The target was a rhodanese-like domain-containing protein from Flavobacteriaceae: MSFLSSLFGINTKKNKAITSLNANQFKTAIATKNVQLLDVRTVSEFKSGHIKGAKNIDSFSSAFNSEIEKLDKQKAVYVYCKSGVRSKQSAKKLAAVGFTEIYNLKHGLLSYK

The starting binder was a nanobody, numbered here sequentially along its chain: QVQLVESGGGPVEAGGSLRLSCAASGRTFNLLKMAWFRQAPGKEREFLSVLNLINNATSIADSVKGRFTMSRDPAKITVYLQMNGLKPEDTAVYYCAARELGFYGASVREDGYGDWGQGTQVTVSS

Structure prediction before any mutation:
Amino acid sequence: MSFLSSLFGINTKKNKAITSLNANQFKTAIATKNVQLLDVRTVSEFKSGHIKGAKNIDSFSSAFNSEIEKLDKQKAVYVYCKSGVRSKQSAKKLAAVGFTEIYNLKHGLLSYK
Amino acid sequence: QVQLVESGGGPVEAGGSLRLSCAASGRTFNLLKMAWFRQAPGKEREFLSVLNLINNATSIADSVKGRFTMSRDPAKITVYLQMNGLKPEDTAVYYCAARELGFYGASVREDGYGDWGQGTQVTVSS
């Protein structure tokens, strides 16, 4: 089917909805008001400390898909975890359900000061 | 503040080509994406293309895919719109837009951009 490929360019497998940001870029981006900021770590990790303003949606929870459906797909979403692995996979799931502005923290909280 | 200046518009015969340029200046450190939109008389602004300044990915609207190509200067924050096979229905004011890190909204929508140029007129005659 050509609809999506026609809308977003040539037939490549690169996901254009996802941008990986370094720590400084991510900090700059989430400093604005009304940012959709997701912490995709476990509840326990989240309670031990998290970026201010983040909503916790555990990437391995059976509720993950239903929780992300509550977000505004017309707005940017910023996603992080501890190392960047879980959040990169969560970004792919967000893209699959129709988010087009997805920003992943490269290397996670480990790179975040 | 980011300033955007478009150039390269003008009259052109149907079937012809034009190359539009948009130069960004000012506080460009936090720019994330630059895009082209157009607005024909009596119509809403229409998304045409976007370039991600972080990873150089581009997207082109279906309505102009195959005829329009977006690119950037590797040395400066300048983006181009190459327009080939122009038709009278391409007549519009063409706008450059820029989006900074942290801006919300979708990059295919005009409310996804905080900075806009004044526009450049493209008029395609039959």
């Amino acid at each position: 089917m050509s609809f999506l490929s026609s809308l977003f360019g040539i037939n490549t497998k690169k996901n254009k909805a996802i941008t990986s940001l370094n720590a400084n870029q991510f900090k700059t981006a989430i400093a604005t008001k009304n940012v959709q900021l997701l912490d995709v770590r476990t509840v326990s990790e989240f309670k031990s400390g998290h970026i201010k303003g983040a909503k916790n949606i555990d990437s391995f929870s059976s509720a993950f898909n239903s929780e992300i459906e509550k977000l505004d797909k017309q707005k940017a979403v910023y996603v992080y975890c501890k190392s960047g692995v879980r959040s990169k996979q969560s970004a792919k799931k967000l893209a699959a359900v129709g988010f087009t502005e997805i920003y992943n923290l490269k290397h996670g909280l480990l790179s975040y000061k | 503040q980011v300033q955007l200046v478009e150039s390269g518009g003008g009259p052109v015969e149907a079937g012809g080509s034009l190359r539009l340029s948009c130069a960004a200046s000012g506080r460009t450190f936090n720019l994330l994406k630059m895009a082209w939109f157009r607005q024909a008389p009596g119509k809403e602004r229409e998304f045409l293309s976007v370039l991600n300044l972080i990873n150089n990915a581009t997207s082109i609207a279906d309505s102009v895919k195959g005829r329009f190509t977006m690119s950037r200067d590797p040395a400066k924050i300048t983006v181009y719109l190459q327009m080939n096979g122009l038709k009278p229905e391409d007549t519009a004011v063409y706008y450059c837009a820029a989006r900074e890190l942290g801006f919300y909204g979708a990059s295919v929508r005009e409310d996804g951009y905080g900075d806009w140029g004044q526009g450049t007129q493209v008029t395609v005659s039959s």

The site combined the target's strands, around T19 and E101, with a helix carrying Q25, T28 and A29 and a loop running from Q74 to A76. The nanobody's CDR2 lay against target K16 and T19, while CDR3 reached the helix, the loop and E101. Every structure and effect described here came from computation rather than experiment. Each step was compared with the parent, the best design up to that point.

We begin with N30Q, N55V and G105T, one replacement in each CDR. N30 had grazed target T28, N55 target I18 and T19, and G105 target Q74 and E101. Relative to the parent, predicted binding deteriorated sharply. No reliable pose emerged. The branched valine or threonine may have strained a loop, but no single replacement could be blamed.

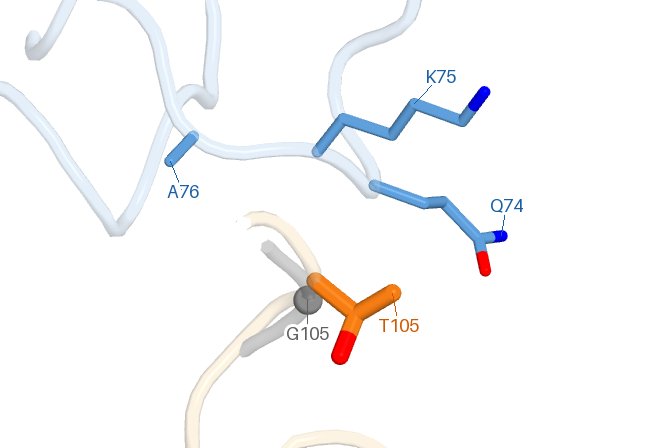
G105T is shown beside target Q74, K75 and A76, with the old side chain gray, the new one orange and target residues blue. The close-ups each come from a single predicted structure, whose polar contacts are dashed; the text goes by what most predictions agree on, which may be fewer bonds.

Next came S59D in CDR2, with R99I and S107L in CDR3. S59 had brushed target K16, R99 had formed a salt bridge with target E101, and S107 had hydrogen-bonded to that same glutamate. The predicted effect was roughly neutral, and the parent stayed. The pose shifted and both residues lost their bonds to E101, while D59 formed a salt bridge with K16. Gains along CDR2 may have offset the losses.

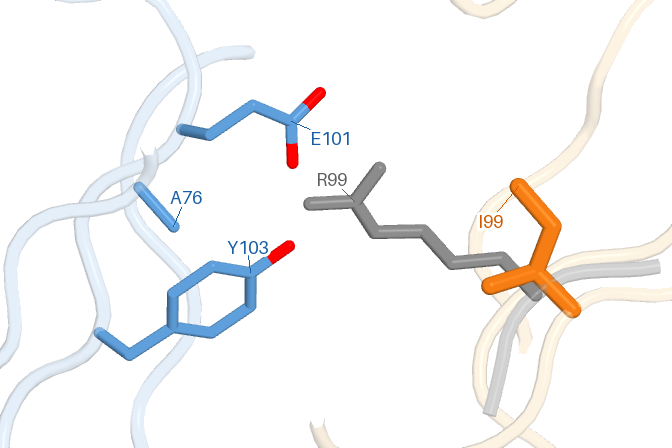
R99I is shown with target A76, E101 and Y103.

The following step paired I54F with G102E. In CDR2, I54 had packed against target T19; in CDR3, the backbone of G102 had hydrogen-bonded to target T32 and Y78. Per the model, the pair probably impaired recognition severely. The complex could not be placed with confidence. Both replacements added bulk where the fit was already close, so either might have caused crowding.

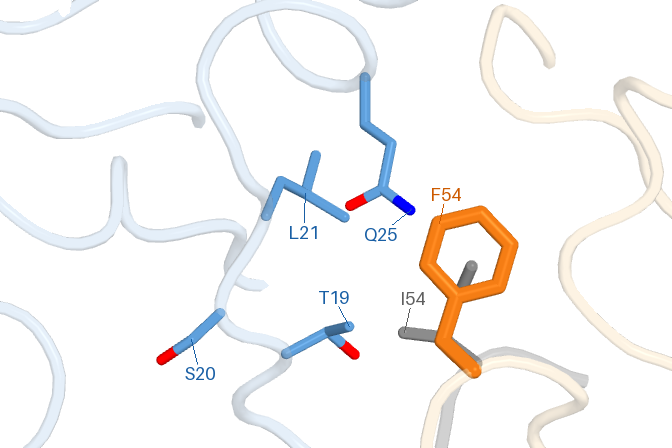
I54F is shown with target T19, S20, L21 and Q25.

Then came G105R and V108Y, both in CDR3. G105 had lain lightly against target Q74 and E101, and V108 had no lasting contact. The model reported improved binding, and this design became the parent. R105 still only grazed those two residues, and Y108 just reached target Q74 and T100. Such light contacts did not explain the gain well.

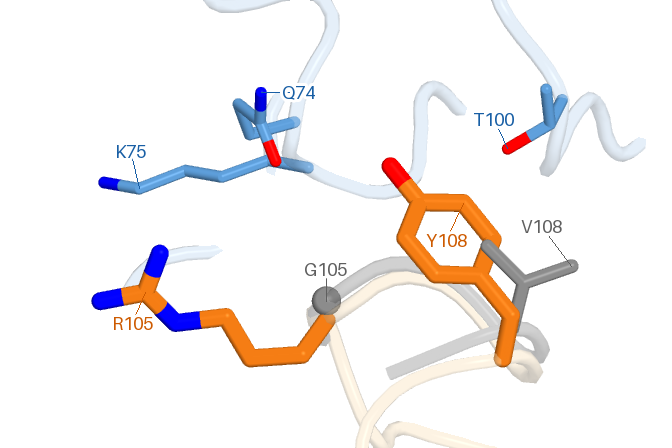
V108Y and G105R are shown with target Q74, K75 and T100.

G102F was tried alone, at the glycine whose backbone bonded to target T32. Predicted binding deteriorated. The phenylalanine packed against T32, but the hydrogen bond was gone. A residue without a side chain probably let CDR3 approach more closely, and ring packing did not make up for that.

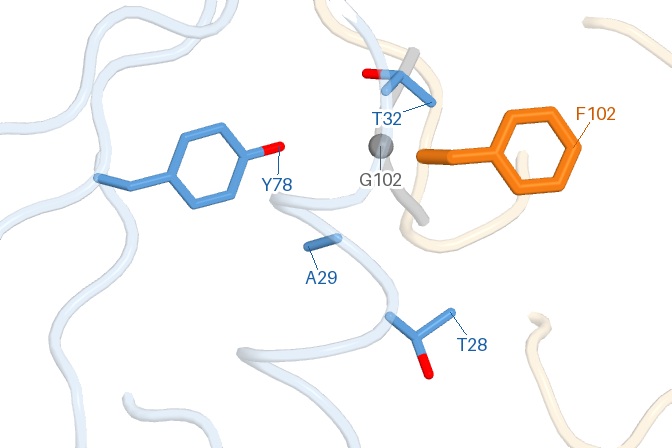
G102F is shown with target T28, A29, T32 and Y78.

Two CDR2 replacements followed, I54N and T58E. I54 had rested on target T19, and T58 had bonded through its backbone to target K16. The computed effect was strongly unfavorable. Yet both contacts survived, and N54 added hydrogen bonds to target Q25 and the backbone of target S20. The contacts did not account for the loss, though stripping water from more polar side chains may have cost more than the bonds returned.

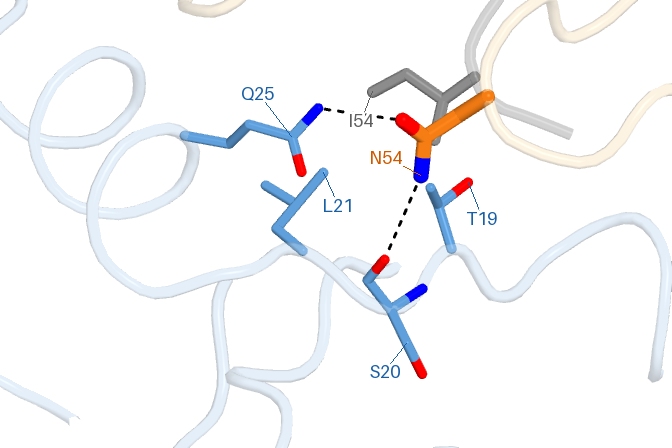
I54N is shown with target T19, S20, L21 and Q25.

Also in CDR2, N52L replaced an asparagine that had hydrogen-bonded to target T19. In the model, this probably did severe damage to recognition. No trustworthy pose was found. Leucine is similar in size, but its side chain cannot hydrogen-bond, which suggested that the polar link to T19 helped to anchor the loop.

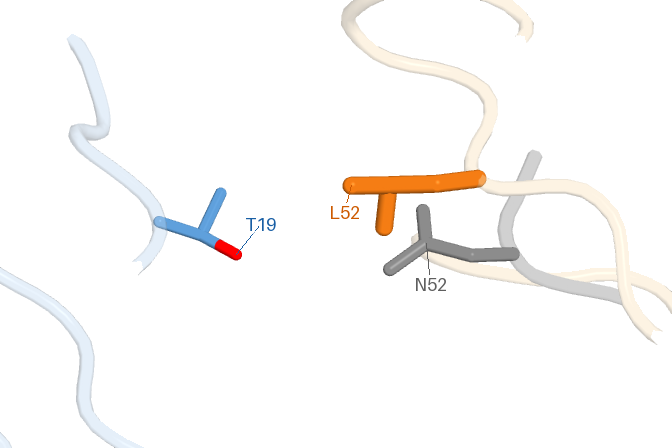
N52L is shown with target T19.

Back in CDR3, R105Y replaced the arginine that had grazed target Q74 and E101. The model returned impaired binding. Y105 packed on target K75, and the binder's Y108 and R109 gained contacts too, so the loss was not evident from the contacts. A flexible, positive side chain may simply have suited the neighborhood of E101 better than a ring.

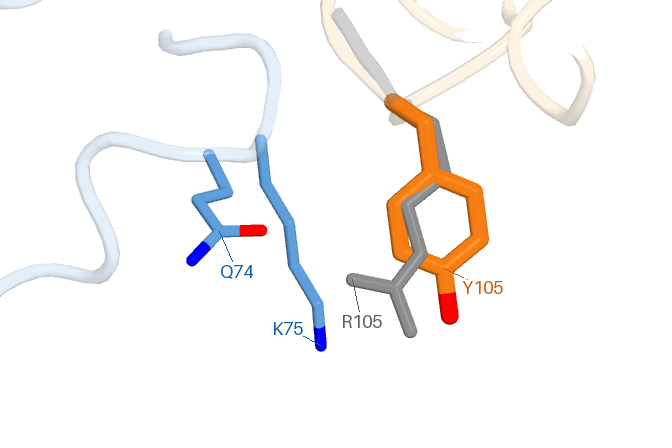
R105Y is shown with target Q74 and K75.

S107D altered the serine that had bonded to target E101 through both backbone and side chain. Against the parent, predicted binding fell. The aspartate put a negative charge next to the glutamate, the pose shifted, and CDR3 lost contacts with target T28, T32 and A76. Repulsion was the likely cause, since an uncharged leucine here had been tolerated, albeit alongside other replacements.

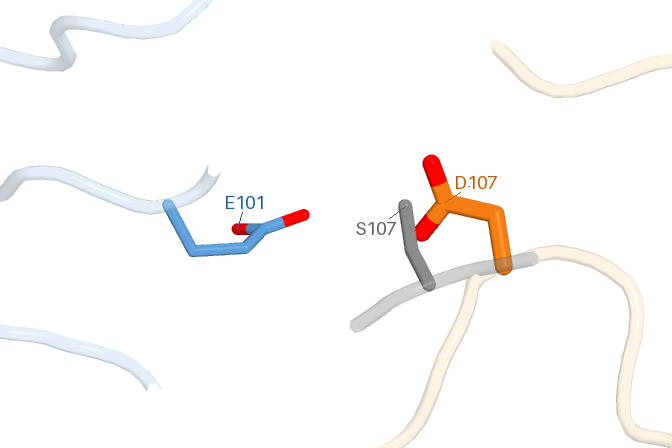
S107D is shown with target E101.

R105G and Y108G then removed two CDR3 side chains together. R105 had been in light contact with target Q74 and E101, and Y108 with target Q74 and T100. The computed effect was unfavorable. G105 still skimmed the same residues, whereas G108 lost touch with the target. Losing the ring, or loosening the loop with two glycines, could have been responsible.

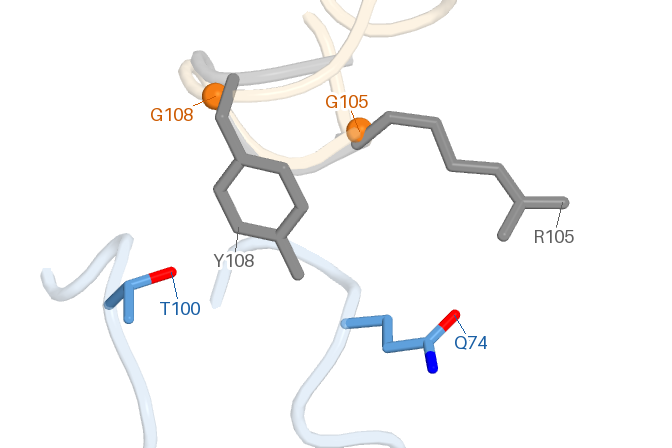
Y108G and R105G are shown with target Q74 and T100.

Y108G was next combined with N30D in CDR1. Y108 had bordered target Q74 and T100, and N30 had only brushed target T28. According to the model, recognition probably suffered badly. D30 kept its faint contact, and G108 again made no steady one. Two losses sharing Y108G suggested that the tyrosine mattered, although it was never replaced alone.

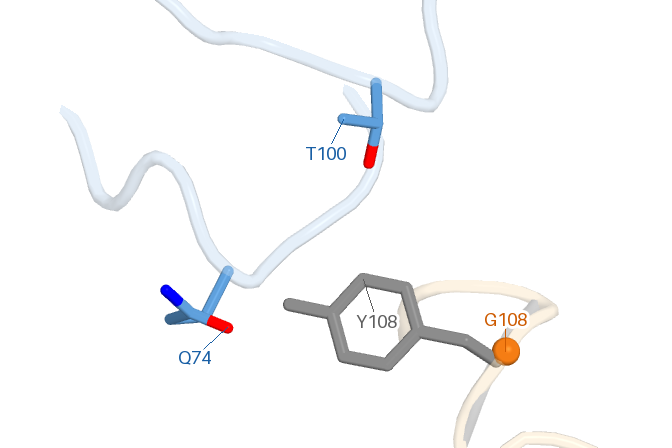
Y108G is shown with target Q74 and T100.

A106P changed a CDR3 alanine that had shared a backbone hydrogen bond with target Q74. The model gave improved binding, and the proline was carried forward. The hydrogen bond disappeared, but the proline ring packed on Q74, and the binder's Y108 settled against target T100. Proline restricts the backbone, so it may have held the loop in a shape that fitted.

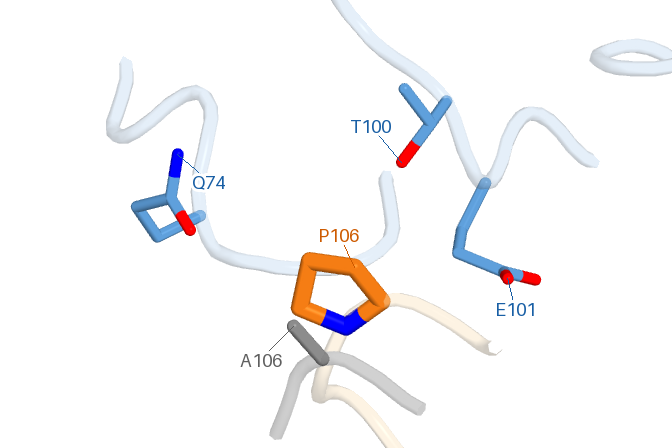
A106P is shown with target Q74, T100 and E101.

The next step joined F29S and N30D in CDR1 to Y104D in CDR3. F29 had no steady contact, and N30 had grazed target T28. Y104 had packed on target N34 and K75 and bonded, backbone to backbone, with target A76. Predicted binding improved, making this the new parent. D104 kept the K75 and A76 contacts, R105 gained a hydrogen bond to the backbone of target Q74, and the CDR1 contacts were unchanged. An acid beside a lysine was plausibly helpful, but the credit belonged to the three together.

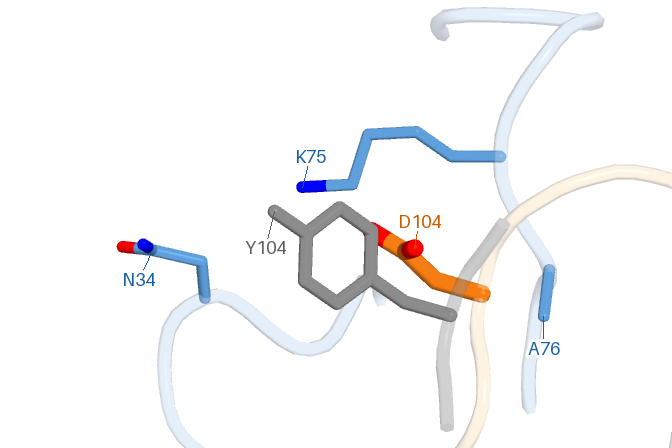
Y104D is shown with target N34, K75 and A76.

I54F then returned, with S59L and G102S. I54 had packed on target T19, S59 had brushed target K16, and G102 by now lay only lightly against target A29, T32 and Y78. The predicted effect was strongly unfavorable. F54 spread across target T19, L21 and Q25, L59 lost contact, and S102 stayed in light contact. The wider packing did not rescue the design, and crowding at 54 or 102 was again a possibility.

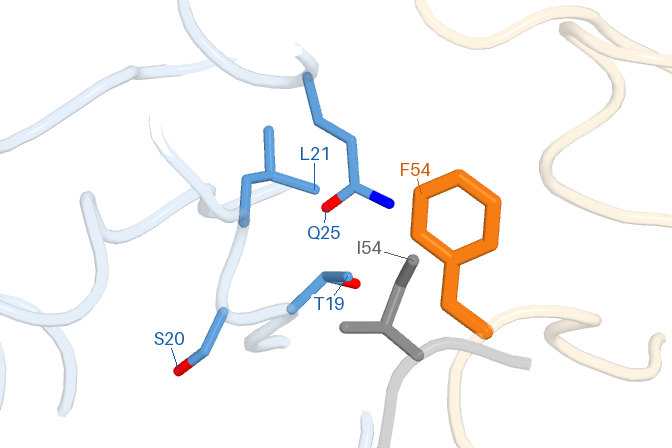
I54F is shown with target T19, S20, L21 and Q25.

D30Y in CDR1 came with R109K in CDR3. D30 had just reached target T28, and R109 had no persistent partner. Per the model, recognition was probably left intact, and the parent was retained. Y30 packed on T28 and K109 hydrogen-bonded to target Q74. These contacts may have been too peripheral to add much.

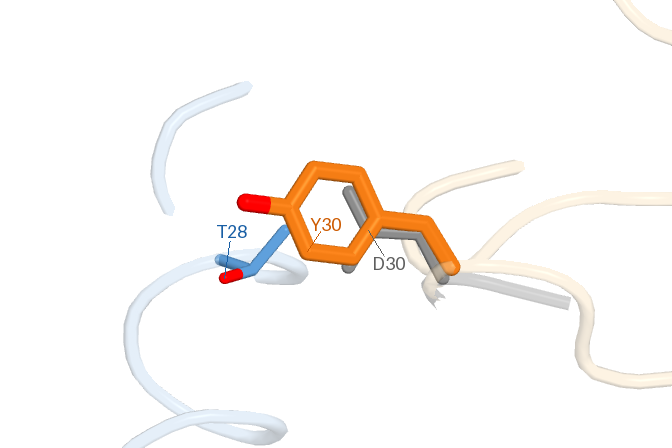
D30Y is shown with target T28.

Another step combined D30N, R105G and S107N. D30 had grazed target T28, R105 had bonded to the backbone of target Q74, and S107 had bonded to target E101. Modelled binding was essentially unaltered, so the parent stood. N30 still grazed T28 and N107 kept a hydrogen bond to E101, but G105 lost contact. The pose shifted, drawing the binder's D104 away from target K75 and A76, while its N55 and A57 engaged target K16, I18 and T19. CDR2 again seemed to compensate for CDR3.

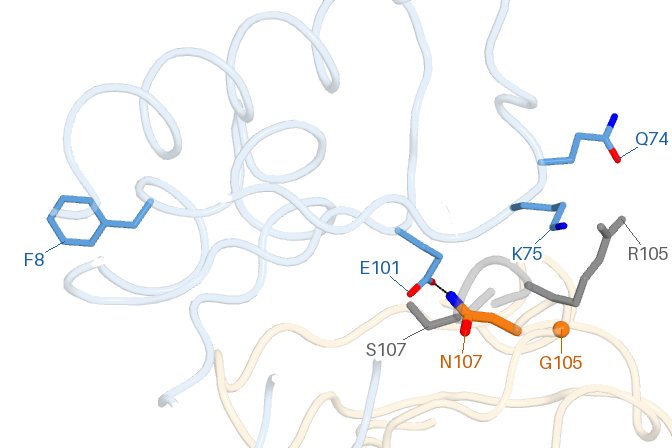
S107N and R105G are shown with target F8, Q74, K75 and E101.

The best design overall carried F29S, N30D, Y104D, G105R, A106P and V108Y. It was predicted to bind far better than the start, with a confidently modelled interface in which Y108 packed on target F8.

Its sequence was: QVQLVESGGGPVEAGGSLRLSCAASGRTSDLLKMAWFRQAPGKEREFLSVLNLINNATSIADSVKGRFTMSRDPAKITVYLQMNGLKPEDTAVYYCAARELGFDRPSYREDGYGDWGQGTQVTVSS

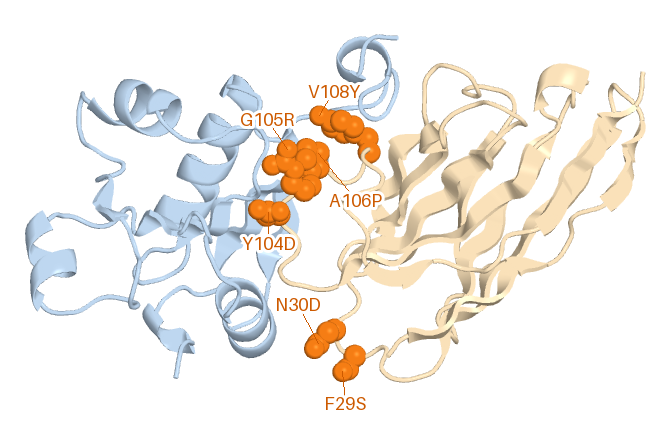
The whole final complex is shown with the target pale blue, the binder pale orange and the side chains that differ from the start as orange spheres.

So what did this target want? Around its T19, the predictions favored a hydrogen-bonding asparagine at binder position 52 and an isoleucine at 54, with the backbone of T58 holding target K16. Around its E101, they favored the positive K33 and R99 and a small, uncharged hydrogen-bonding residue at 107, although 99 and 107 showed some latitude. The binder's L32 and L101 supplied hydrophobic packing on target Y103 and the helix, though neither was varied, and position 102 did best as glycine. Along the target's Q74 to A76 loop, the favored combination was aspartate at 104, arginine at 105 and proline at 106, with a tyrosine nearby at 108.

The predictions argued against leucine at 52, a ring at 102 or 105, and an acid at 107. They also cautioned against replacing I54 or reducing Y108 to glycine, though those replacements were only seen in combination. Extra contacts alone were no guide to better predicted binding.